The target is a GrpB family protein from Streptomycetaceae.

Target sequence: MADLDEPIHVVAPDPAWGDQGRTLVHDISAALRGLPVDVAHIGSTAVPGLEAKPVIDVQVGCPAGRIEVAVARIERLGFEWLGEAGVPGRQYLRRRSGLPANVHVVGRQGRLWADNLLFRDYLITHPDAVARYAAAKREAARRAPTLLAYSDLKAQIVAEIMGAARGAADGGRAS

Starting nanobody, numbered sequentially along the chain: DVQLQASGGGSVQAGGSLRLSCVASQNLSSFSDMGWYRQVPGSQRERVALIWGSLTRYAGSVEGRFTISRDNAKNSIYLQMNNLKPEDSAVYYCRASRGGIYWGQGTQVTVSS

Computed backbone of the complex, before any changes:
Amino acid sequence: MADLDEPIHVVAPDPAWGDQGRTLVHDISAALRGLPVDVAHIGSTAVPGLEAKPVIDVQVGCPAGRIEVAVARIERLGFEWLGEAGVPGRQYLRRRSGLPANVHVVGRQGRLWADNLLFRDYLITHPDAVARYAAAKREAARRAPTLLAYSDLKAQIVAEIMGAARGAADGGRAS
Amino acid sequence: DVQLQASGGGSVQAGGSLRLSCVASQNLSSFSDMGWYRQVPGSQRERVALIWGSLTRYAGSVEGRFTISRDNAKNSIYLQMNNLKPEDSAVYYCRASRGGIYWGQGTQVTVSS
């Protein structure tokens, strides 16, 4: 299980994803105890009601000097480290035994950390954006059989949602 | 644009050795991670060896037998494969990350009993 460009299959929302995300966040936080990291469930499985690939995504915000240790500890949970895997500044780990999951190790308090949380949180509070994203995912999955092509086809809707999310966050800063 | 040129495959008897080479079109310092994957027909590519900074990892099936190395003067990475086994037969691909993922063309390694 080492091919970065794996087949994809988008499925209906599964209410178990929330609990699975919490469990994985707990397990990774325990493995990283003592390191100054933040751990969060991200991506489509963190958004109730959003159809998704049935793969839990967890993000670890980690200081640059601690990333190698964090990777090694996450590997002890059965994850395989695969490098940046196309995202500059992110170390990617993947597990497909048991419940499928990805771990994204990024800079603590960095742009990737903040953007992934903003994306998730915006979708949680904006059902119209969820509906648009779900429609775009269905179309992308219909046109692309594998992960990398699927991700490329989603890039425009992801950028639109991020733009809206940033606009909403900026409006909230006036106080 | 990143171009990666892999070479050095061939046929060898079990217990033998081969050295794969991958020449990059850019200085090695411009990449994040670099390494080698392999693929047997009908299977997904699997990580064989991968390096990022001081972090180096090998597939468990090759650890102790394979060694990844760099030669900055030749802008190349290598995979030294010792004590080869028939199950090491595959197409080997070099990979590098520099904003995106880049693959070299495959080089066939065939290990006979």
């Amino acid at each position: 299980m080492a091919d970065l460009d794996e087949p994809i299959h988008v499925v209906a929302p599964d209410p178990a994803w929330g609990d699975q995300g919490r469990t994985l966040v707990h397990d990774i936080s325990a493995a990283l105890r003592g390191l100054p990291v933040d751990v969060a469930h991200i991506g489509s499985t963190a958004v109730p009601g959003l159809e998704a690939k049935p793969v839990i995504d967890v993000q670890v915000g980690c200081p640059a000097g601690r990333i190698e240790v964090a990777v090694a500890r996450i590997e002890r949970l059965g994850f395989e480290w695969l490098g940046e895997a196309g995202v500059p500044g992110r170390q990617y780990l993947r597990r497909r035994s048991g419940l499928p999951a990805n771990v994204h190790v990024v800079g603590r308090q960095g742009r990737l950390w903040a953007d992934n949380l903003l994306f998730r949180d915006y979708l949680i509070t904006h059902p119209d954006a969820v509906a648009r994203y779900a429609a775009a995912k269905r179309e992308a999955a219909r046109r692309a059989p594998t992960l990398l092509a699927y991700s490329d086809l989603k890039a425009q809707i992801v950028a639109e949602i991020m733009g809206a999310a940033r606009g909403a966050a900026d409006g909230g800063r006036a106080s | 644009d990143v171009q990666l040129q892999a070479s050095g495959g061939g046929s060898v008897q079990a217990g033998g050795s081969l050295r794969l080479s991958c020449v990059a079109s850019q200085n090695l310092s411009s990449f994040s991670d670099m390494g080698w994957y392999r693929q047997v027909p009908g299977s997904q590519r699997e990580r064989v060896a991968l390096i990022w900074g001081s972090l180096t990892r090998y597939a468990g099936s090759v650890e102790g037998r394979f060694t990844i190395s760099r030669d900055n003067a030749k802008n190349s990475i290598y995979l030294q494969m010792n004590n080869l086994k028939p199950e090491d037969s595959a197409v080997y691909y070099c990979r590098a990350s520099r904003g995106g993922i880049y693959w070299g063309q495959g080089t066939q390694v065939t290990v006979s009993s």

All structures and outcomes here are a model's predictions, plausible but untested by experiment.

The first candidate carries S32->L, R95->A and G99->T, and predicted binding goes down sharply. In the starting nanobody, S32 in CDR1 hydrogen-bonds to target E84. In CDR3, R95 hydrogen-bonds to the backbone of target L82, while G99 grazes target G86 and P88. Leucine and alanine side chains cannot form such bonds, which may be why the model finds no reliable placement for this candidate. The starting design is kept.

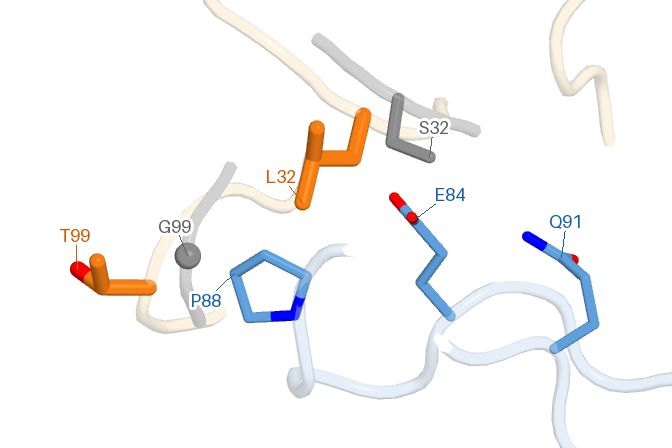
S32->L and G99->T, with old side chains in gray, new ones in orange, and target E84, P88 and Q91 in blue. Here and below, any dashes link polar atoms that lie close in one sampled model; a bond that most other predictions lack is treated as absent in the text.

If the binder takes on S30->V, L55->M and R98->A, its engagement with the target is expected to improve. In CDR2, M55 rests against target E68, V71 and W81 just as leucine does, and its more flexible chain may fit that surface better. Binder positions 30 and 98 make no lasting contact before or after. The close approach between the negative charges of binder D33 and target E84 also disappears. No single mutation can be credited, and all three carry forward in the best design so far.

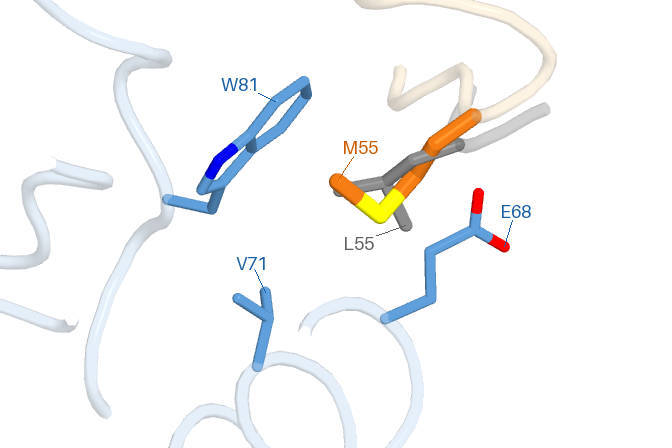
L55->M beside target E68, V71 and W81.

With D33->R, W52->F and G99->N, the complex is predicted to form far less readily. In the best design so far, D33 in CDR1 lies against target G83 and hydrogen-bonds to the backbone of target E84, while W52 in CDR2 contacts target I67, W81 and Q91. Arginine reverses a charge and adds length, and phenylalanine shrinks a ring system. Either could hurt, as could replacing the glycine, but there is no dependable bound structure to tell them apart.

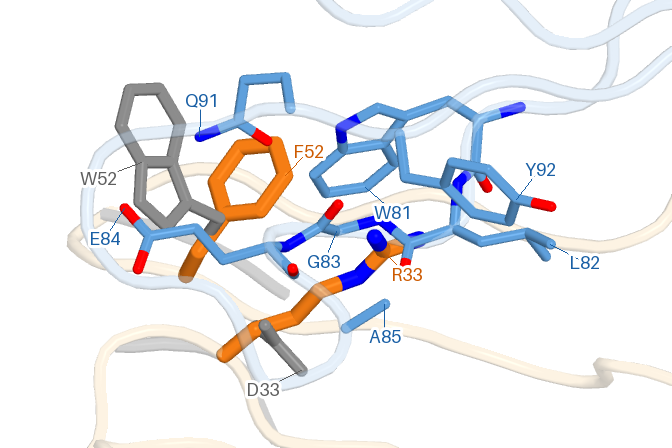
W52->F and D33->R laid onto the earlier design's pose, near target W81, G83, E84 and Q91.

Per the model, T56->I probably leaves affinity about the same. Neither threonine nor isoleucine at this CDR2 position keeps in touch with the target, and the mutation is not retained.

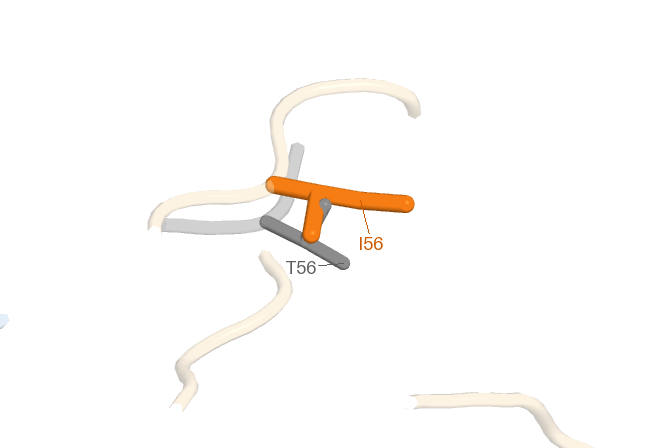
T56->I, with no target residue near enough to draw.

Under D33->K alone, predicted binding falls steeply, and the nanobody has no clear position on the target. A positive charge near target E84 might look attractive, but the aspartate's hydrogen bond is to that residue's backbone. Lysine cannot accept such a bond and is probably too long to sit against target G83.

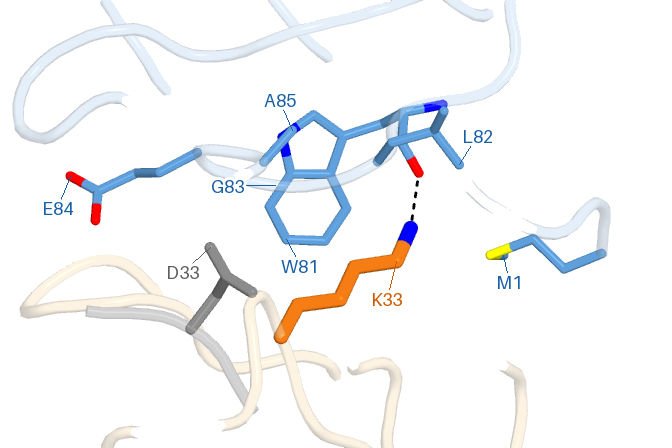
D33->K beside target L82, G83, E84 and A85.

If the binder acquires G53->K and I101->L, its modelled engagement is enhanced. Where glycine makes no lasting contact, K53 in CDR2 brushes target E68, bringing a positive charge toward an acidic helix. In CDR3, I101 touches target A85 and G86, whereas L101 keeps only A85. Binder W52 gains contact with target E68, and binder D33 again comes close to the charge of target E84. Charge complementarity or adjusted packing could explain the gain. Both mutations join the best design so far.

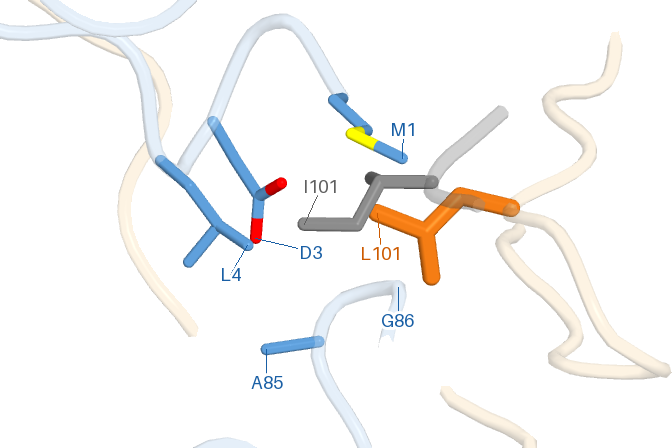
I101->L among target D3, L4, A85 and G86.

Upon W52->L, the complex is expected to form much less readily. The tryptophan spans target I67, E68, W81 and Q91, linking helix and strand surfaces, and with leucine the model cannot settle on a binding arrangement. Hydrophobicity alone seems insufficient here, and the broad indole ring is probably what reaches across the patch.

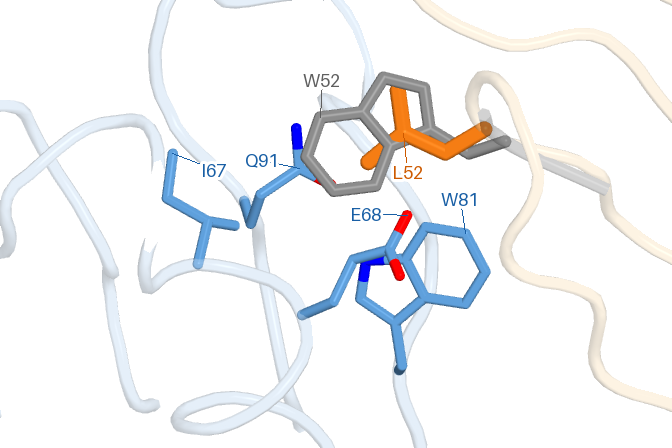
W52->L with target I67, E68, W81 and Q91.

According to the model, combining R57->H, S97->P and L101->D probably lowers affinity greatly. In CDR2, R57 forms a salt bridge with target E75 and leans on target W81. The candidate binds in a shifted position, with H57 lying against target E80, W81 and L82 and hydrogen-bonding to the W81 backbone. In CDR3, P97 loses serine's light touch on target E84, and D101 leaves target A85 and only skims target M1.

The effects spread to unchanged residues. Binder R47, in the framework, and R95 lose their hydrogen bonds to the backbone of target W81 and L82, respectively. A new bond from the backbone of binder S54 to target E68 apparently does not compensate.

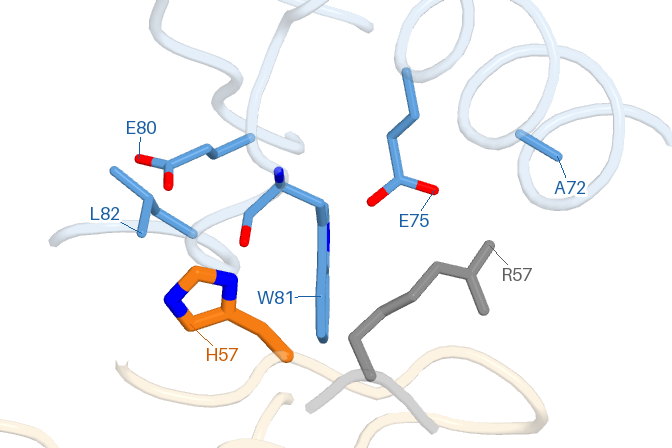
R57->H near target E75, E80, W81 and L82.

What happens to predicted binding with M55->K, R57->L and G99->Q is that it drops a long way, leaving no trustworthy picture of the complex. Lysine puts a charge where methionine covers target V71 and W81, leucine cannot pair with target E75, and glutamine adds bulk beside the target loop around G86. Any of these could contribute.

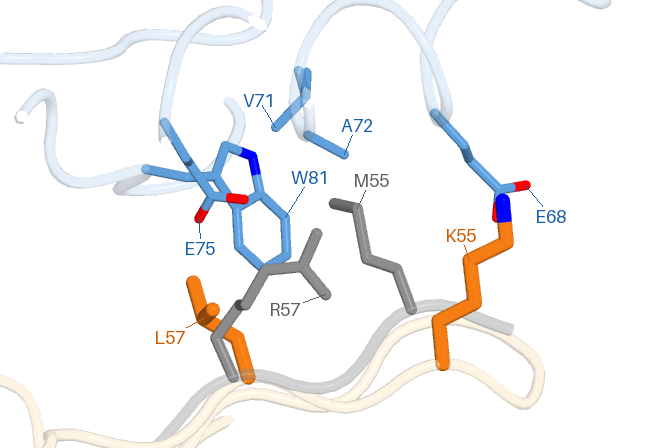
M55->K and R57->L superimposed on the earlier design's pose, with target E68, V71, E75 and W81.

Should the binder take on D33->Y, its engagement is predicted to be severely impaired. Tyrosine removes the like-charge pairing with target E84, yet no convincing complex emerges. As with lysine, the likely cost is losing a short hydrogen-bond acceptor that fits against the target backbone at G83 and E84.

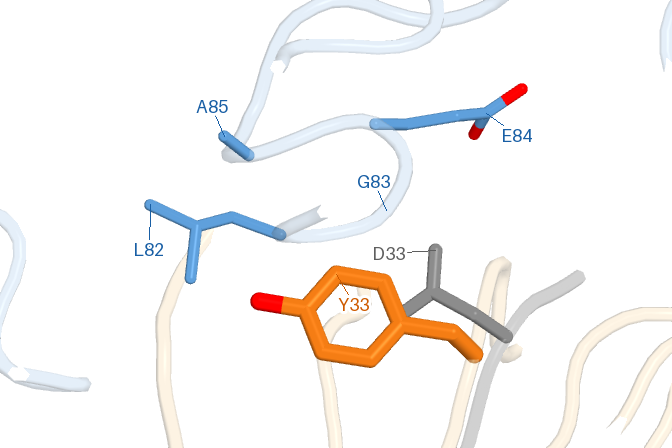
D33->Y next to target L82, G83, E84 and A85.

Following S32->K, M55->A and R57->Y, the modelled complex forms far less readily, and its geometry is uncertain. The candidate gives up the serine that bonds to target E84, most of the side chain covering target V71 and W81, and the salt bridge to target E75. Their individual costs cannot be separated.

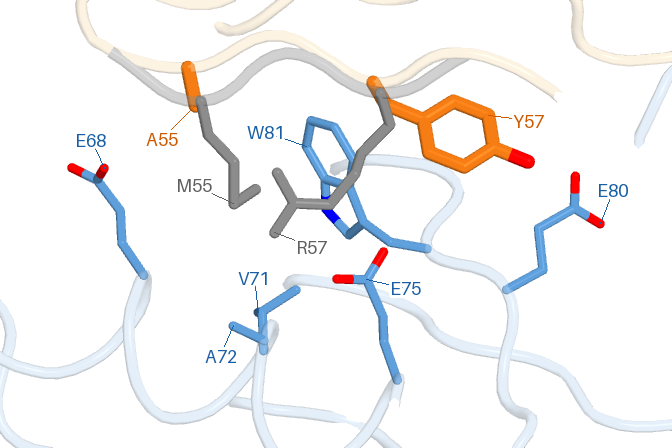
R57->Y and M55->A laid onto the earlier design's pose, beside target E68, V71, E75 and W81.

The model suggests that S54->Y does little to alter affinity. In CDR2, S54 hydrogen-bonds to target E68, while tyrosine only grazes it, so that bond appears dispensable. The best design so far keeps its serine.

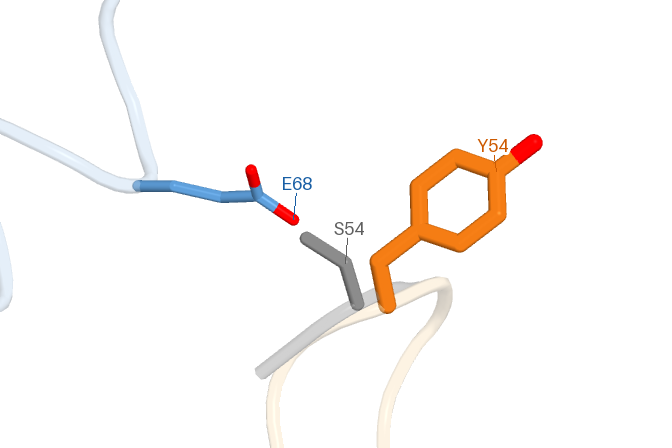
S54->Y beside target E68.

With D33->N and S54->T, computed binding goes down heavily, and the model cannot place the nanobody reliably. Both changes are conservative: threonine retains a hydroxyl, and asparagine keeps aspartate's size without its charge. Since binder position 54 tolerates tyrosine, suspicion falls on D33->N. The carboxylate itself may be needed against the backbone of target E84, although this pair does not isolate it.

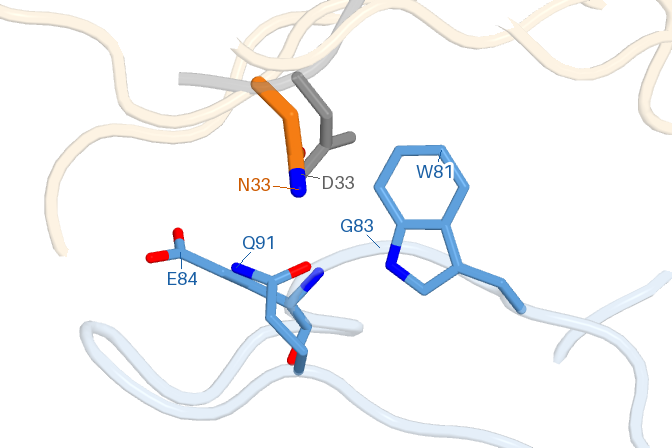
D33->N with target W81, G83, E84 and Q91.

If the binder adopts S54->N, its predicted engagement is preserved. Asparagine trades the hydrogen bond with target E68 for a glancing contact, again suggesting a permissive position. The mutation is not carried forward.

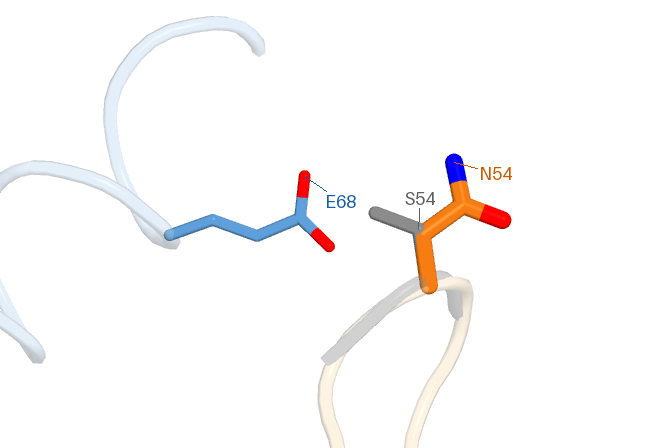
S54->N beside target E68.

Upon S32->G, D33->P and S54->Y, the complex is predicted to form much less readily, with no well-defined structure. The tyrosine is tolerated on its own, which points toward the CDR1 pair. Glycine and proline remove the side chains that hydrogen-bond to target E84 and may also reshape the binder's loop.

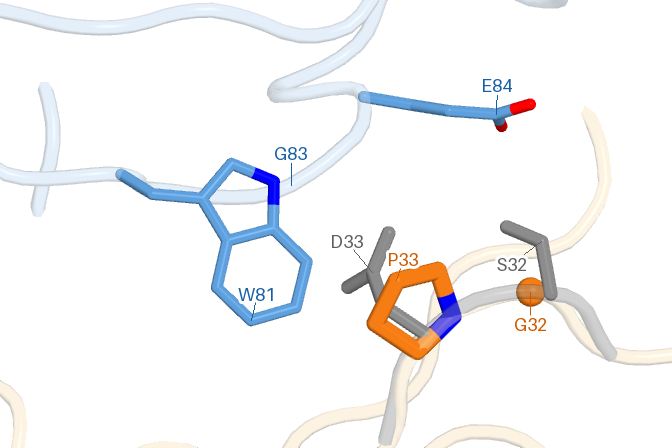
D33->P and S32->G overlaid on the earlier design's pose, near target W81, G83 and E84.

Per the model, T56->I, now made in the design containing K53 and L101, probably boosts affinity. Neither the old nor the new side chain holds a contact with the target, so the contacts explain neither the gain nor why the same mutation is neutral in the earlier background. It is kept.

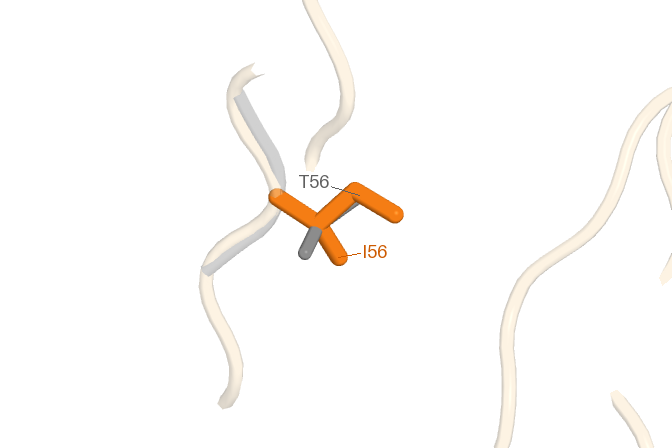
T56->I, with no target residue within drawing range.

The best design overall combines S30->V, G53->K, L55->M, T56->I, R98->A and I101->L, and is predicted to bind far better than the starting nanobody.

Final sequence: DVQLQASGGGSVQAGGSLRLSCVASQNLSVFSDMGWYRQVPGSQRERVALIWKSMIRYAGSVEGRFTISRDNAKNSIYLQMNNLKPEDSAVYYCRASAGGLYWGQGTQVTVSS

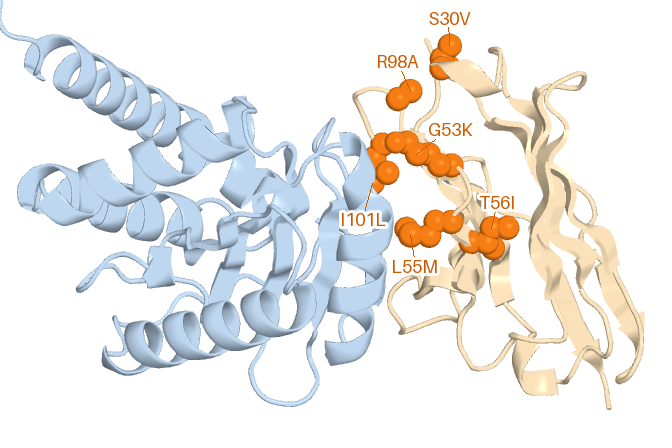
The whole final complex, with the target in pale blue, the binder in pale orange and side chains that differ from the start as orange spheres.

The predictions favor a binder that hydrogen-bonds along the target's backbone, with binder R47 reaching target W81, R95 reaching L82, and D33 reaching E84. Aspartate is preferred at binder position 33 despite the nearby negative charge, with a small polar S32 beside it. Next to these bonds, the favored designs cover target W81 and its neighbors with binder L50, a full tryptophan at 52 and a sizeable nonpolar residue such as methionine at 55. Positive side chains meet the surrounding glutamates: binder R47 pairs with target E80, R57 pairs with E75, and K53 lies against E68. A nonpolar residue at binder position 101 covers target A85, while position 54 leaves room for variation.

The clearest changes to avoid are a long or bulky replacement for binder D33 and a smaller one for W52. Replacing binder S32, R57, R95 or G99, putting lysine or alanine at 55, or placing proline at 97 or aspartate at 101 also accompanies large predicted losses, though only in candidates with several mutations.